# A nanobody against an ADP-dependent glucokinase-like protein

The target, an ADP-dependent glucokinase-like protein from jawed vertebrates: VNACVDVVLSGVKLLEALGLEPGDGKNHAVLSSRQDLQEAFAHFMGKGAAAERFFSDAEAFRHIARTAAEFPGAQLYVGGNAALIGQKLAANPELKILLCGPVGPKLHELLDDNVVVPPESMQERDEFHLILEYQAGEEWGPVRAPNANRFIFSHDLSNGALNTLEVFVSSLDEFQPDLVVLSGLHMMEGQSKEMRQRRLME

The starting nanobody (both chains are numbered sequentially): QVQLVESGGGLVQAGGSLRLSCAASGSTLSTYSVGWYRQAPGKERELVAAIFSDSDITYYADSVKGRFTISRDNAKNTVYLQMNSLKPEDTAVYYCAARSSGSVKTYWGQGTQVTVSS

Folding the sequences together gives this model.
């Protein structure tokens, strides 16, 4: 995802607020439910190992993300490589920045005023990455973290690289940039070989 | 923009009860999460309890589970913290904080003192 909101908070506190009890840990390649999330978090927390997972149930993810973003003490940051680069460059007030990634209302609020977002890139809902932290020695029922680490999960089903590129290309005439930054090309590995070659030649 | 005013603090003997109120003006709290924090002298501020915009979701710190209850009255635009079986270690300034589901900003009240005598 080129642009998102990173939500950083305690994993144990969030899961407890969602009514989840600690239990047997189990590694899941894809999270499809709150139970899968609870099991995967317990598994990796117990190992102290970082993990990143896709959460497939859109409705469940939205509820979890809203709870996390509302959680007192949760820290919300600009996320995604393109948005982070744009935000970093925006520290220079003489630069005019155009960000063509998907931007929802919370991300827009976090972005500096001189980061311009084309109307076509504005979205009704934010894309979230939920970053669940735990500390060394932290316990959750029978689970004890041997060291601090993070468990990250998201629901990024958009074909954002393709849509973002289309908005980017259509914006070039009007914006007339002096510098172009392309982010997310490595994520094109899952697309057809022909589509990837066409994007690189455009 | 929301303004928050805490009330209900005071001096109480150990084992007693107090109910704190966090009243909002300027906006409705129905779409806000509200947390109660406390800060004792020489200690860091800690989250004690929270109620989310989905009022079926609540959080309590381990130190207060079973003794404190957070609730929301949307008609009065107020969130309450019922504190039972109070202990001297509950002595602190209690703050409410609110965050809208549509914003990244957190709004804080001025705090109310709770003192529990042994």
């Amino acid at each position: 995802v080129n642009a998102c909101v990173d939500v950083v908070l305690s994993g144990v506190k969030l899961l407890e607020a969602l009514g989840l009890e600690p239990g047997d840990g189990k590694n899941h390649a894809v999270l499809s439910s709150r139970q899968d999330l609870q099991e995967a978090f317990a598994h990796f927390m117990g190992k102290g190992a970082a993990a990143e997972r896709f959460f497939s149930d859109a409705e469940a993810f939205r509820h979890i993300a809203r709870t996390a973003a509302e959680f007192p003490g949760a820290q919300l940051y600009v996320g995604g490589n393109a948005a982070l680069i744009g935000q970093k460059l925006a520290a220079n007030p003489e630069l005019k920045i155009l960000l063509c990634g998907p931007v929802g209302p919370k991300l827009h609020e976090l972005l500096d005023d001189n980061v311009v977002v084309p109307p076509e890139s504005m979205q009704e809902r934010d894309e979230f990455h939920l970053i669940l932290e735990y500390q060394a020695g932290e316990e959750w029922g029978p689970v004890r973290a041997p060291n601090a680490n993070r468990f990250i999960f998201s629901h990024d089903l958009s074909n954002g690289a393709l849509n973002t590129l289309e908005v980017f290309v259509s914006s070039l005439d009007e914006f007339q940039p002096d510098l172009v930054v392309l982010s997310g090309l490595h994520m094109m590995e899952g697309q057809s070989k022909e589509m990837r070659q066409r994007r690189l030649m455009e | 923009q929301v303004q928050l005013v805490e009330s209900g603090g005071g001096l109480v003997q150990a084992g007693g009860s107090l109910r704190l109120s966090c009243a909002a003006s300027g906006s409705t709290l129905s779409t806000y999460s509200v947390g109660w924090y406390r800060q004792a002298p020489g200690k860091e501020r800690e989250l004690v309890a929270a109620i989310f915009s989905d009022s079926d979701i609540t959080y309590y710190a381990d130190s207060v589970k079973g003794r404190f209850t957070i609730s929301r009255d949307n008609a009065k635009n107020t969130v309450y913290l019922q504190m039972n079986s109070l202990k001297p270690e509950d002595t602190a300034v209690y703050y409410c904080a609110a965050r809208s589901s549509g914003s990244v900003k957190t709004y804080w009240g001025q705090g109310t003192q709770v003192t529990v005598s042994s």

All structures and binding effects described here came from computational prediction, not from laboratory experiments.

## 1. T31R + F52Y

The binder's T31, in CDR1, had no steady contact, whereas F52, in CDR2, lay against target A17, T67, E70, F71 and P72. Judged against the incumbent (the best design so far, here the starting one), the variant's predicted hold was far looser. No reliable pose emerged. Tyrosine's hydroxyl may have suited this largely nonpolar site poorly, though the arginine could also have contributed.

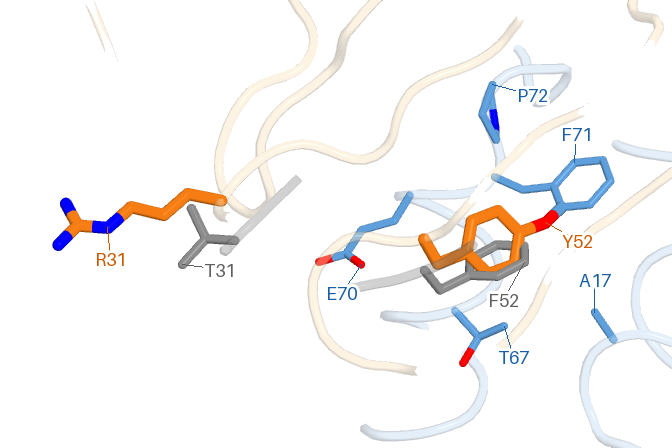
F52Y and T31R with target A17, T67, E70, F71 and P72; old side chains are gray, new ones orange and target residues blue. Each close-up shows one of several predicted models, with close polar atoms joined by dashes; some don't hold up in repeat predictions, and the text doesn't count them.

## 2. I57K + S101E

I57, in CDR2, rested on target A17; S101, in CDR3, touched target E70 and hydrogen-bonded through its backbone to target K106. For this pair, predicted binding was much lower. The complex could not be modelled confidently. A charge beside A17's methyl group and a carboxylate near E70 were both plausible liabilities.

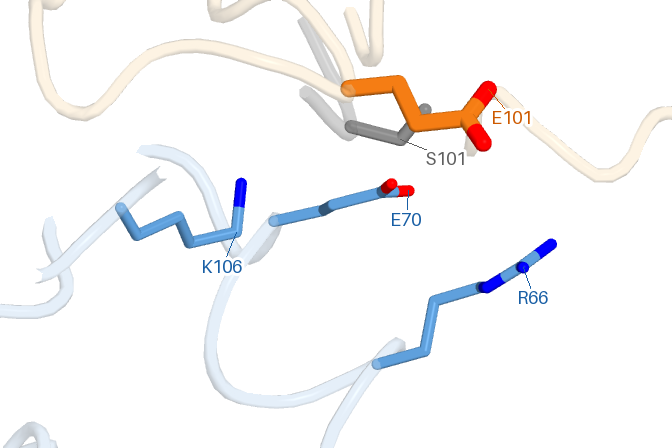
S101E with target R66, E70 and K106.

## 3. T31S + R99T

T31 lacked a lasting partner, while R99, in CDR3, lay on target E70 and hydrogen-bonded to the backbone of target A69 and A74. When introduced together, the swaps impaired predicted binding. Neither new residue made steady contact, and binder S33 and S53 each lost a backbone-mediated bond with E70. Threonine probably could not replace arginine's reach and hydrogen-bond donors.

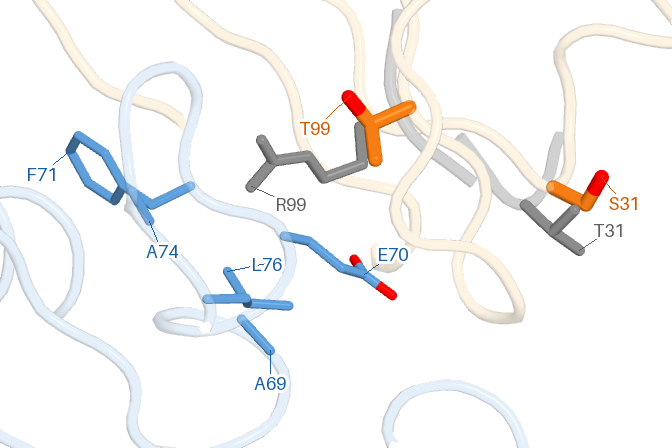
R99T and T31S with target A69, E70, F71, A74 and L76.

## 4. G35Q

G35, in CDR1, only grazed target P72. Relative to the incumbent, G35Q made the predicted interaction weaker. Glutamine reached P72, but the binder's framework residue Y37 lost both its contact with that proline and its hydrogen bond to the backbone of target G73. The added side chain seemingly displaced a more useful neighbor.

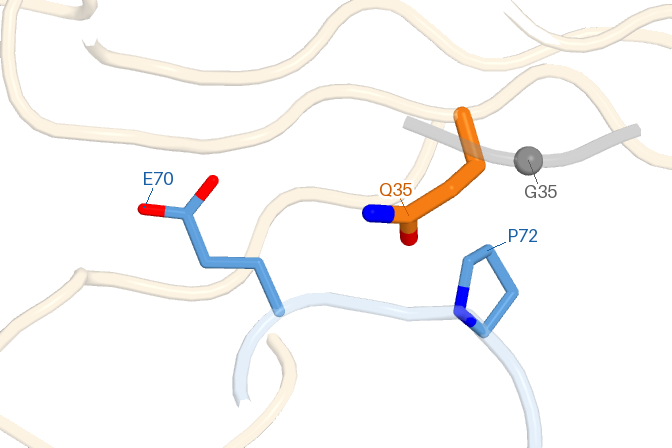
G35Q with target E70 and P72.

## 5. S53H + G102W

S53, in CDR2, hydrogen-bonded to target E70 through both backbone and side chain; G102, in CDR3, brushed target K106 and E109. The variant's modelled hold was much looser than the incumbent's. Histidine kept only the side-chain bond, tryptophan gained no real contact, and binder S101 came off E70. Weaker anchoring of E70 may have contributed.

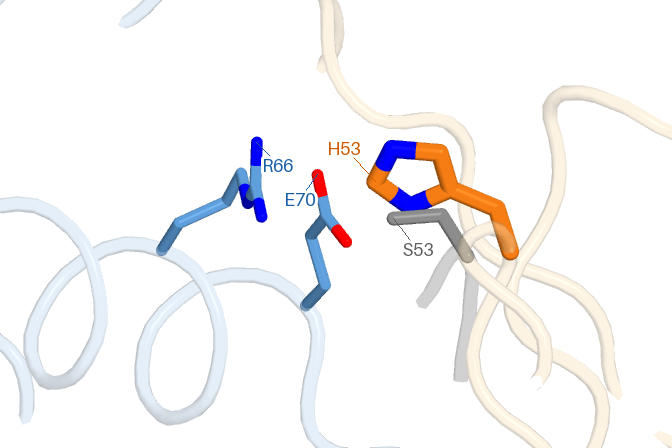
S53H with target R66 and E70.

## 6. S33K + G102D

S33, in CDR1, sat against target E70 and hydrogen-bonded to its backbone, while G102 skimmed target K106 and E109. For these swaps, computed binding was far lower. No convincing pose was found. Lysine may have been too long despite complementing E70's charge, or aspartate may have repelled E109.

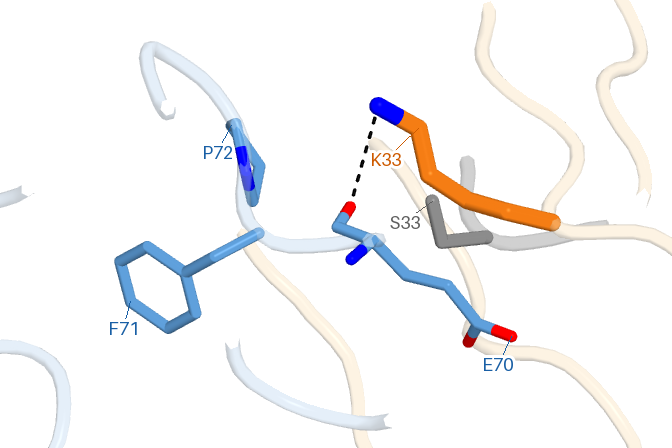
S33K with target E70, F71 and P72.

## 7. A50W + S53H

A50, in CDR2, touched target P72, and S53 made its two bonds to target E70. Together, the swaps severely impaired predicted binding. Tryptophan bonded to E70's backbone, histidine contacted target R66 and E70, and binder D54 gained a salt bridge to R66. However, position 53 lost its backbone bond, binder S33 its packing and backbone bond with E70, and binder F52 its contact with P72. The larger rings apparently disturbed the existing fit.

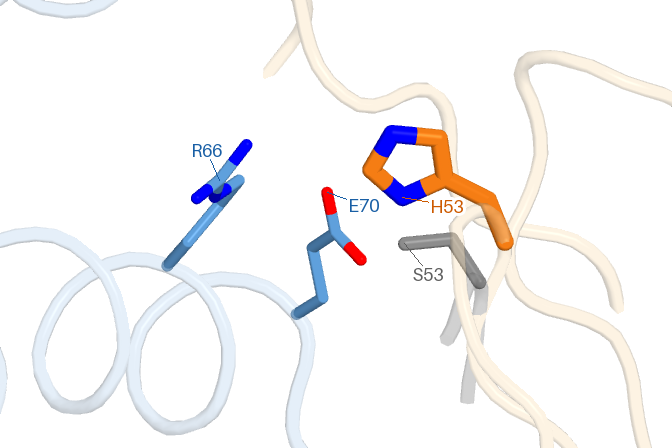
S53H with target R66 and E70.

## 8. S53T + T106L

S53 held target E70, while the binder's T106, in CDR3, had no regular contact. Relative to the incumbent, the pair made the predicted interaction stronger, and this variant took its place. Threonine kept both hydrogen bonds and added packing against E70; leucine reached target P72. These nonpolar gains presumably outweighed two lost contacts, binder S101 with E70 and binder S103 with target K106.

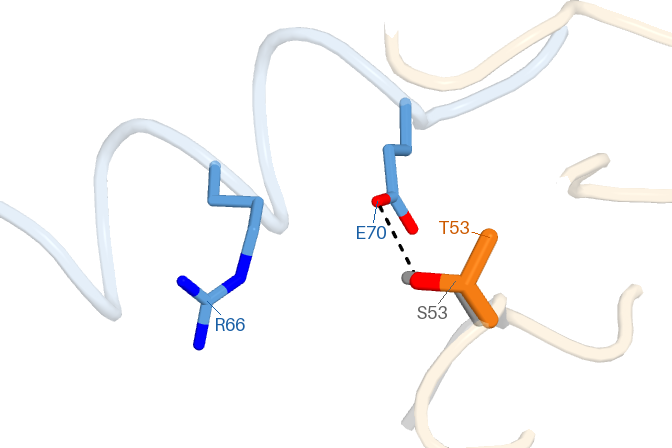
S53T with target R66 and E70.

## 9. G35H + F52Y

G35 was just within reach of target P72, and F52 lay against target A17, T67, E70 and F71. Judged against the new incumbent, the variant's predicted hold was far looser. Its placement was unreliable. Crowding at position 35 or a poorly accommodated hydroxyl at 52 could each explain this.

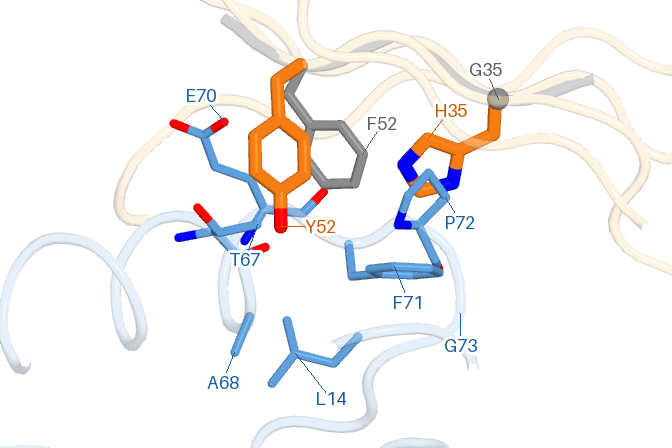
F52Y and G35H, laid onto the earlier design's pose, with target L14, T67, A68, E70, F71, P72 and G73.

## 10. S101A + L106T

S101 bonded through its backbone to target K106, and the binder's L106 rested on target P72. For this variant, predicted binding was lower. Alanine preserved the bond, but the restored threonine lost P72, although binder L47 now touched it. That suggested leucine was useful, without excluding a cost from S101A.

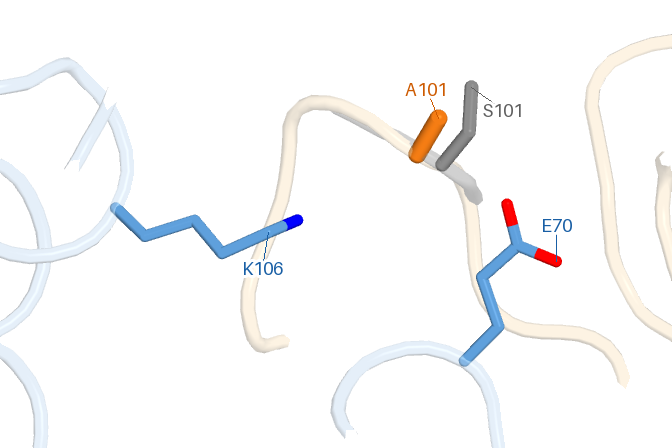
S101A with target E70 and K106.

## 11. S33R

S33 still lay against target E70, bonded to its backbone. Introduced alone, S33R greatly impaired predicted binding. The model gave no trustworthy pose. Arginine can pair with glutamate, but there was probably too little room for it here.

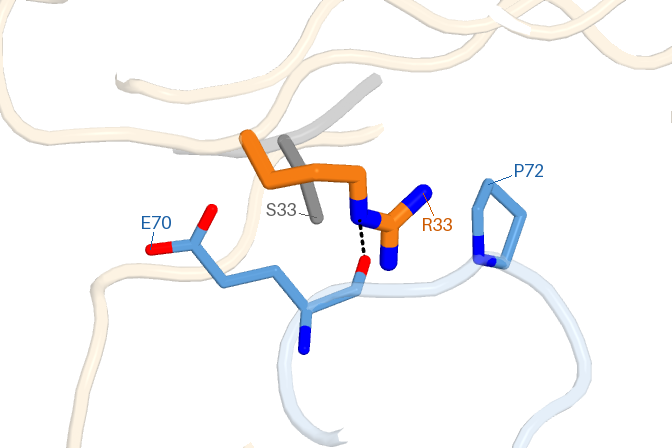
S33R with target E70 and P72.

## 12. S33A

This swap replaced the same serine, which both touched and hydrogen-bonded to target E70. Relative to the incumbent, S33A made the modelled interaction stronger, and it was carried forward. Alanine kept the packing without the bond. A small, close fit seemed to matter more than a hydroxyl, whose bond may not have repaid the cost of shedding water.

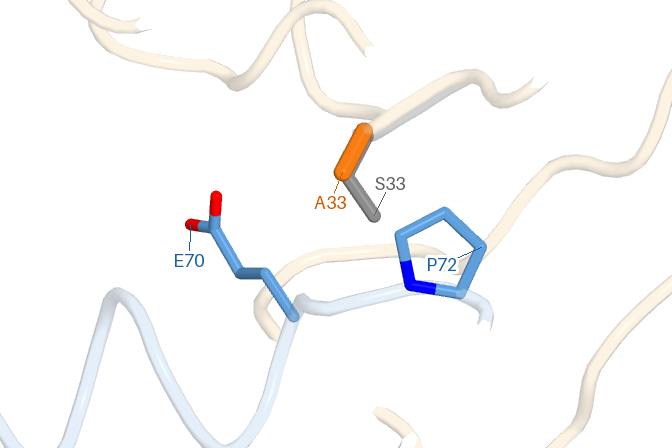
S33A with target E70 and P72.

## 13. A33R + V104M

A33 touched target E70. V104, in CDR3, nestled among target L76, K106, E109 and L110, with a backbone bond to E109. The variant's predicted hold was much looser than the incumbent's. No dependable pose resulted. Arginine at 33 had already been damaging alone, so little could be concluded about methionine.

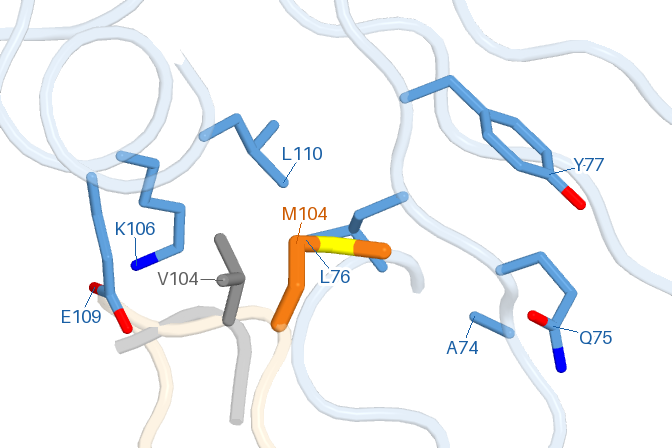
V104M, laid onto the earlier design's pose, with target A74, Q75, L76, Y77, K106, E109 and L110.

## 14. S55P + I57A

In CDR2, S55 had no steady partner and I57 leaned on target A17. For this pair, computed binding was higher, making the variant the incumbent. Proline made no lasting contact and alanine scarcely met A17, but binder T58 gained a backbone-to-backbone bond with A17 and binder Y59 packed against it. Binder A50 lost target P72, and R99 its bond to target A69. The smaller residue may have let the chain approach A17, or proline may have stiffened the loop.

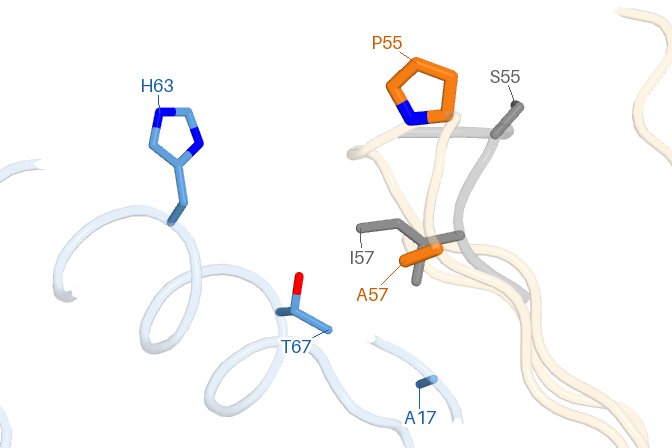
I57A and S55P with target A17, H63 and T67.

## 15. G35L + Y59T

G35 grazed target P72, while Y59, in CDR2, covered target K13, A17 and F71. These swaps sharply impaired predicted binding. Threonine retained only F71. Leucine reached P72, but binder Y37 lost P72 and G73, as with G35Q. Other gains, including a salt bridge from binder D54 to target R34, apparently could not offset these aromatic residues' lost contacts.

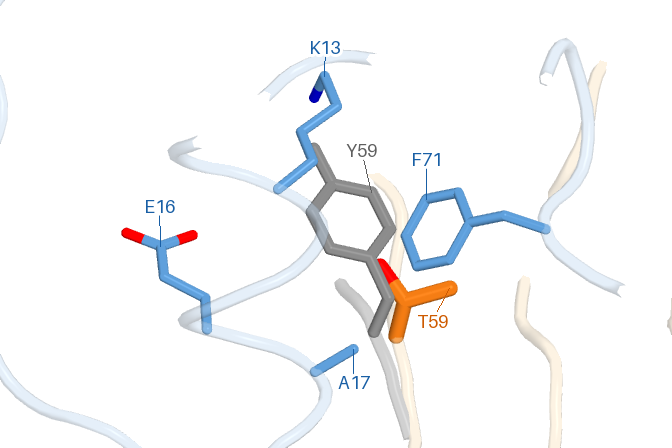
Y59T with target K13, E16, A17 and F71.

## 16. A33R + S103D

A33 sat against target E70, and S103, in CDR3, hydrogen-bonded to target E109. Relative to the incumbent, the swaps made the predicted interaction far weaker. The pose was again uncertain. Arginine's bulk may have sufficed, though aspartate could also have repelled E109.

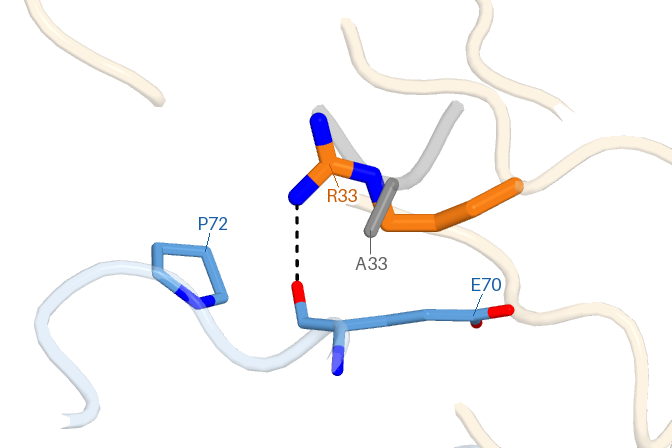
A33R with target E70 and P72.

## What this target wants from a binder

The best design was variant 14, carrying S33A + S53T + S55P + I57A + T106L. It had a confidently modelled interface and far stronger predicted binding than the start.

Its sequence: QVQLVESGGGLVQAGGSLRLSCAASGSTLSTYAVGWYRQAPGKERELVAAIFTDPDATYYADSVKGRFTISRDNAKNTVYLQMNSLKPEDTAVYYCAARSSGSVKLYWGQGTQVTVSS

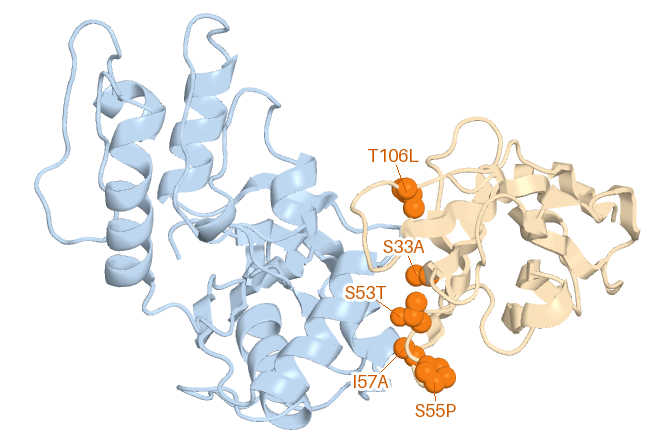
The final complex, with the target pale blue, the binder pale orange and side chains that differ from the start as orange spheres.

The predictions favored a close fit around target E70, F71 and P72. At E70, that meant a small alanine at binder position 33, a hydrogen-bonding threonine at 53, and R99 reaching the nearby target backbone. At P72, they favored binder Y37 and a nonpolar L106, with G35 leaving room.

Toward target A17 and F71, the preferred binder kept aromatic F52 and Y59, with P55 and a small A57 accompanying T58's backbone bond. Binder V104 supplied nonpolar packing against target L76 and L110, S101 and S103 bonded to target K106 and E109, and K65 paired with target E16. Several of these positions were never varied alone, so their roles remained inferences.

The predictions disfavored long, positively charged residues at binder position 33 and added bulk at 35. Less certainly, because they came only in pairs, they disfavored F52Y, S53H, A50W, shortening R99 or Y59, and acidic residues at 101 to 103. New contacts generally did not pay when they displaced those made by Y37, F52 or the backbone at 53.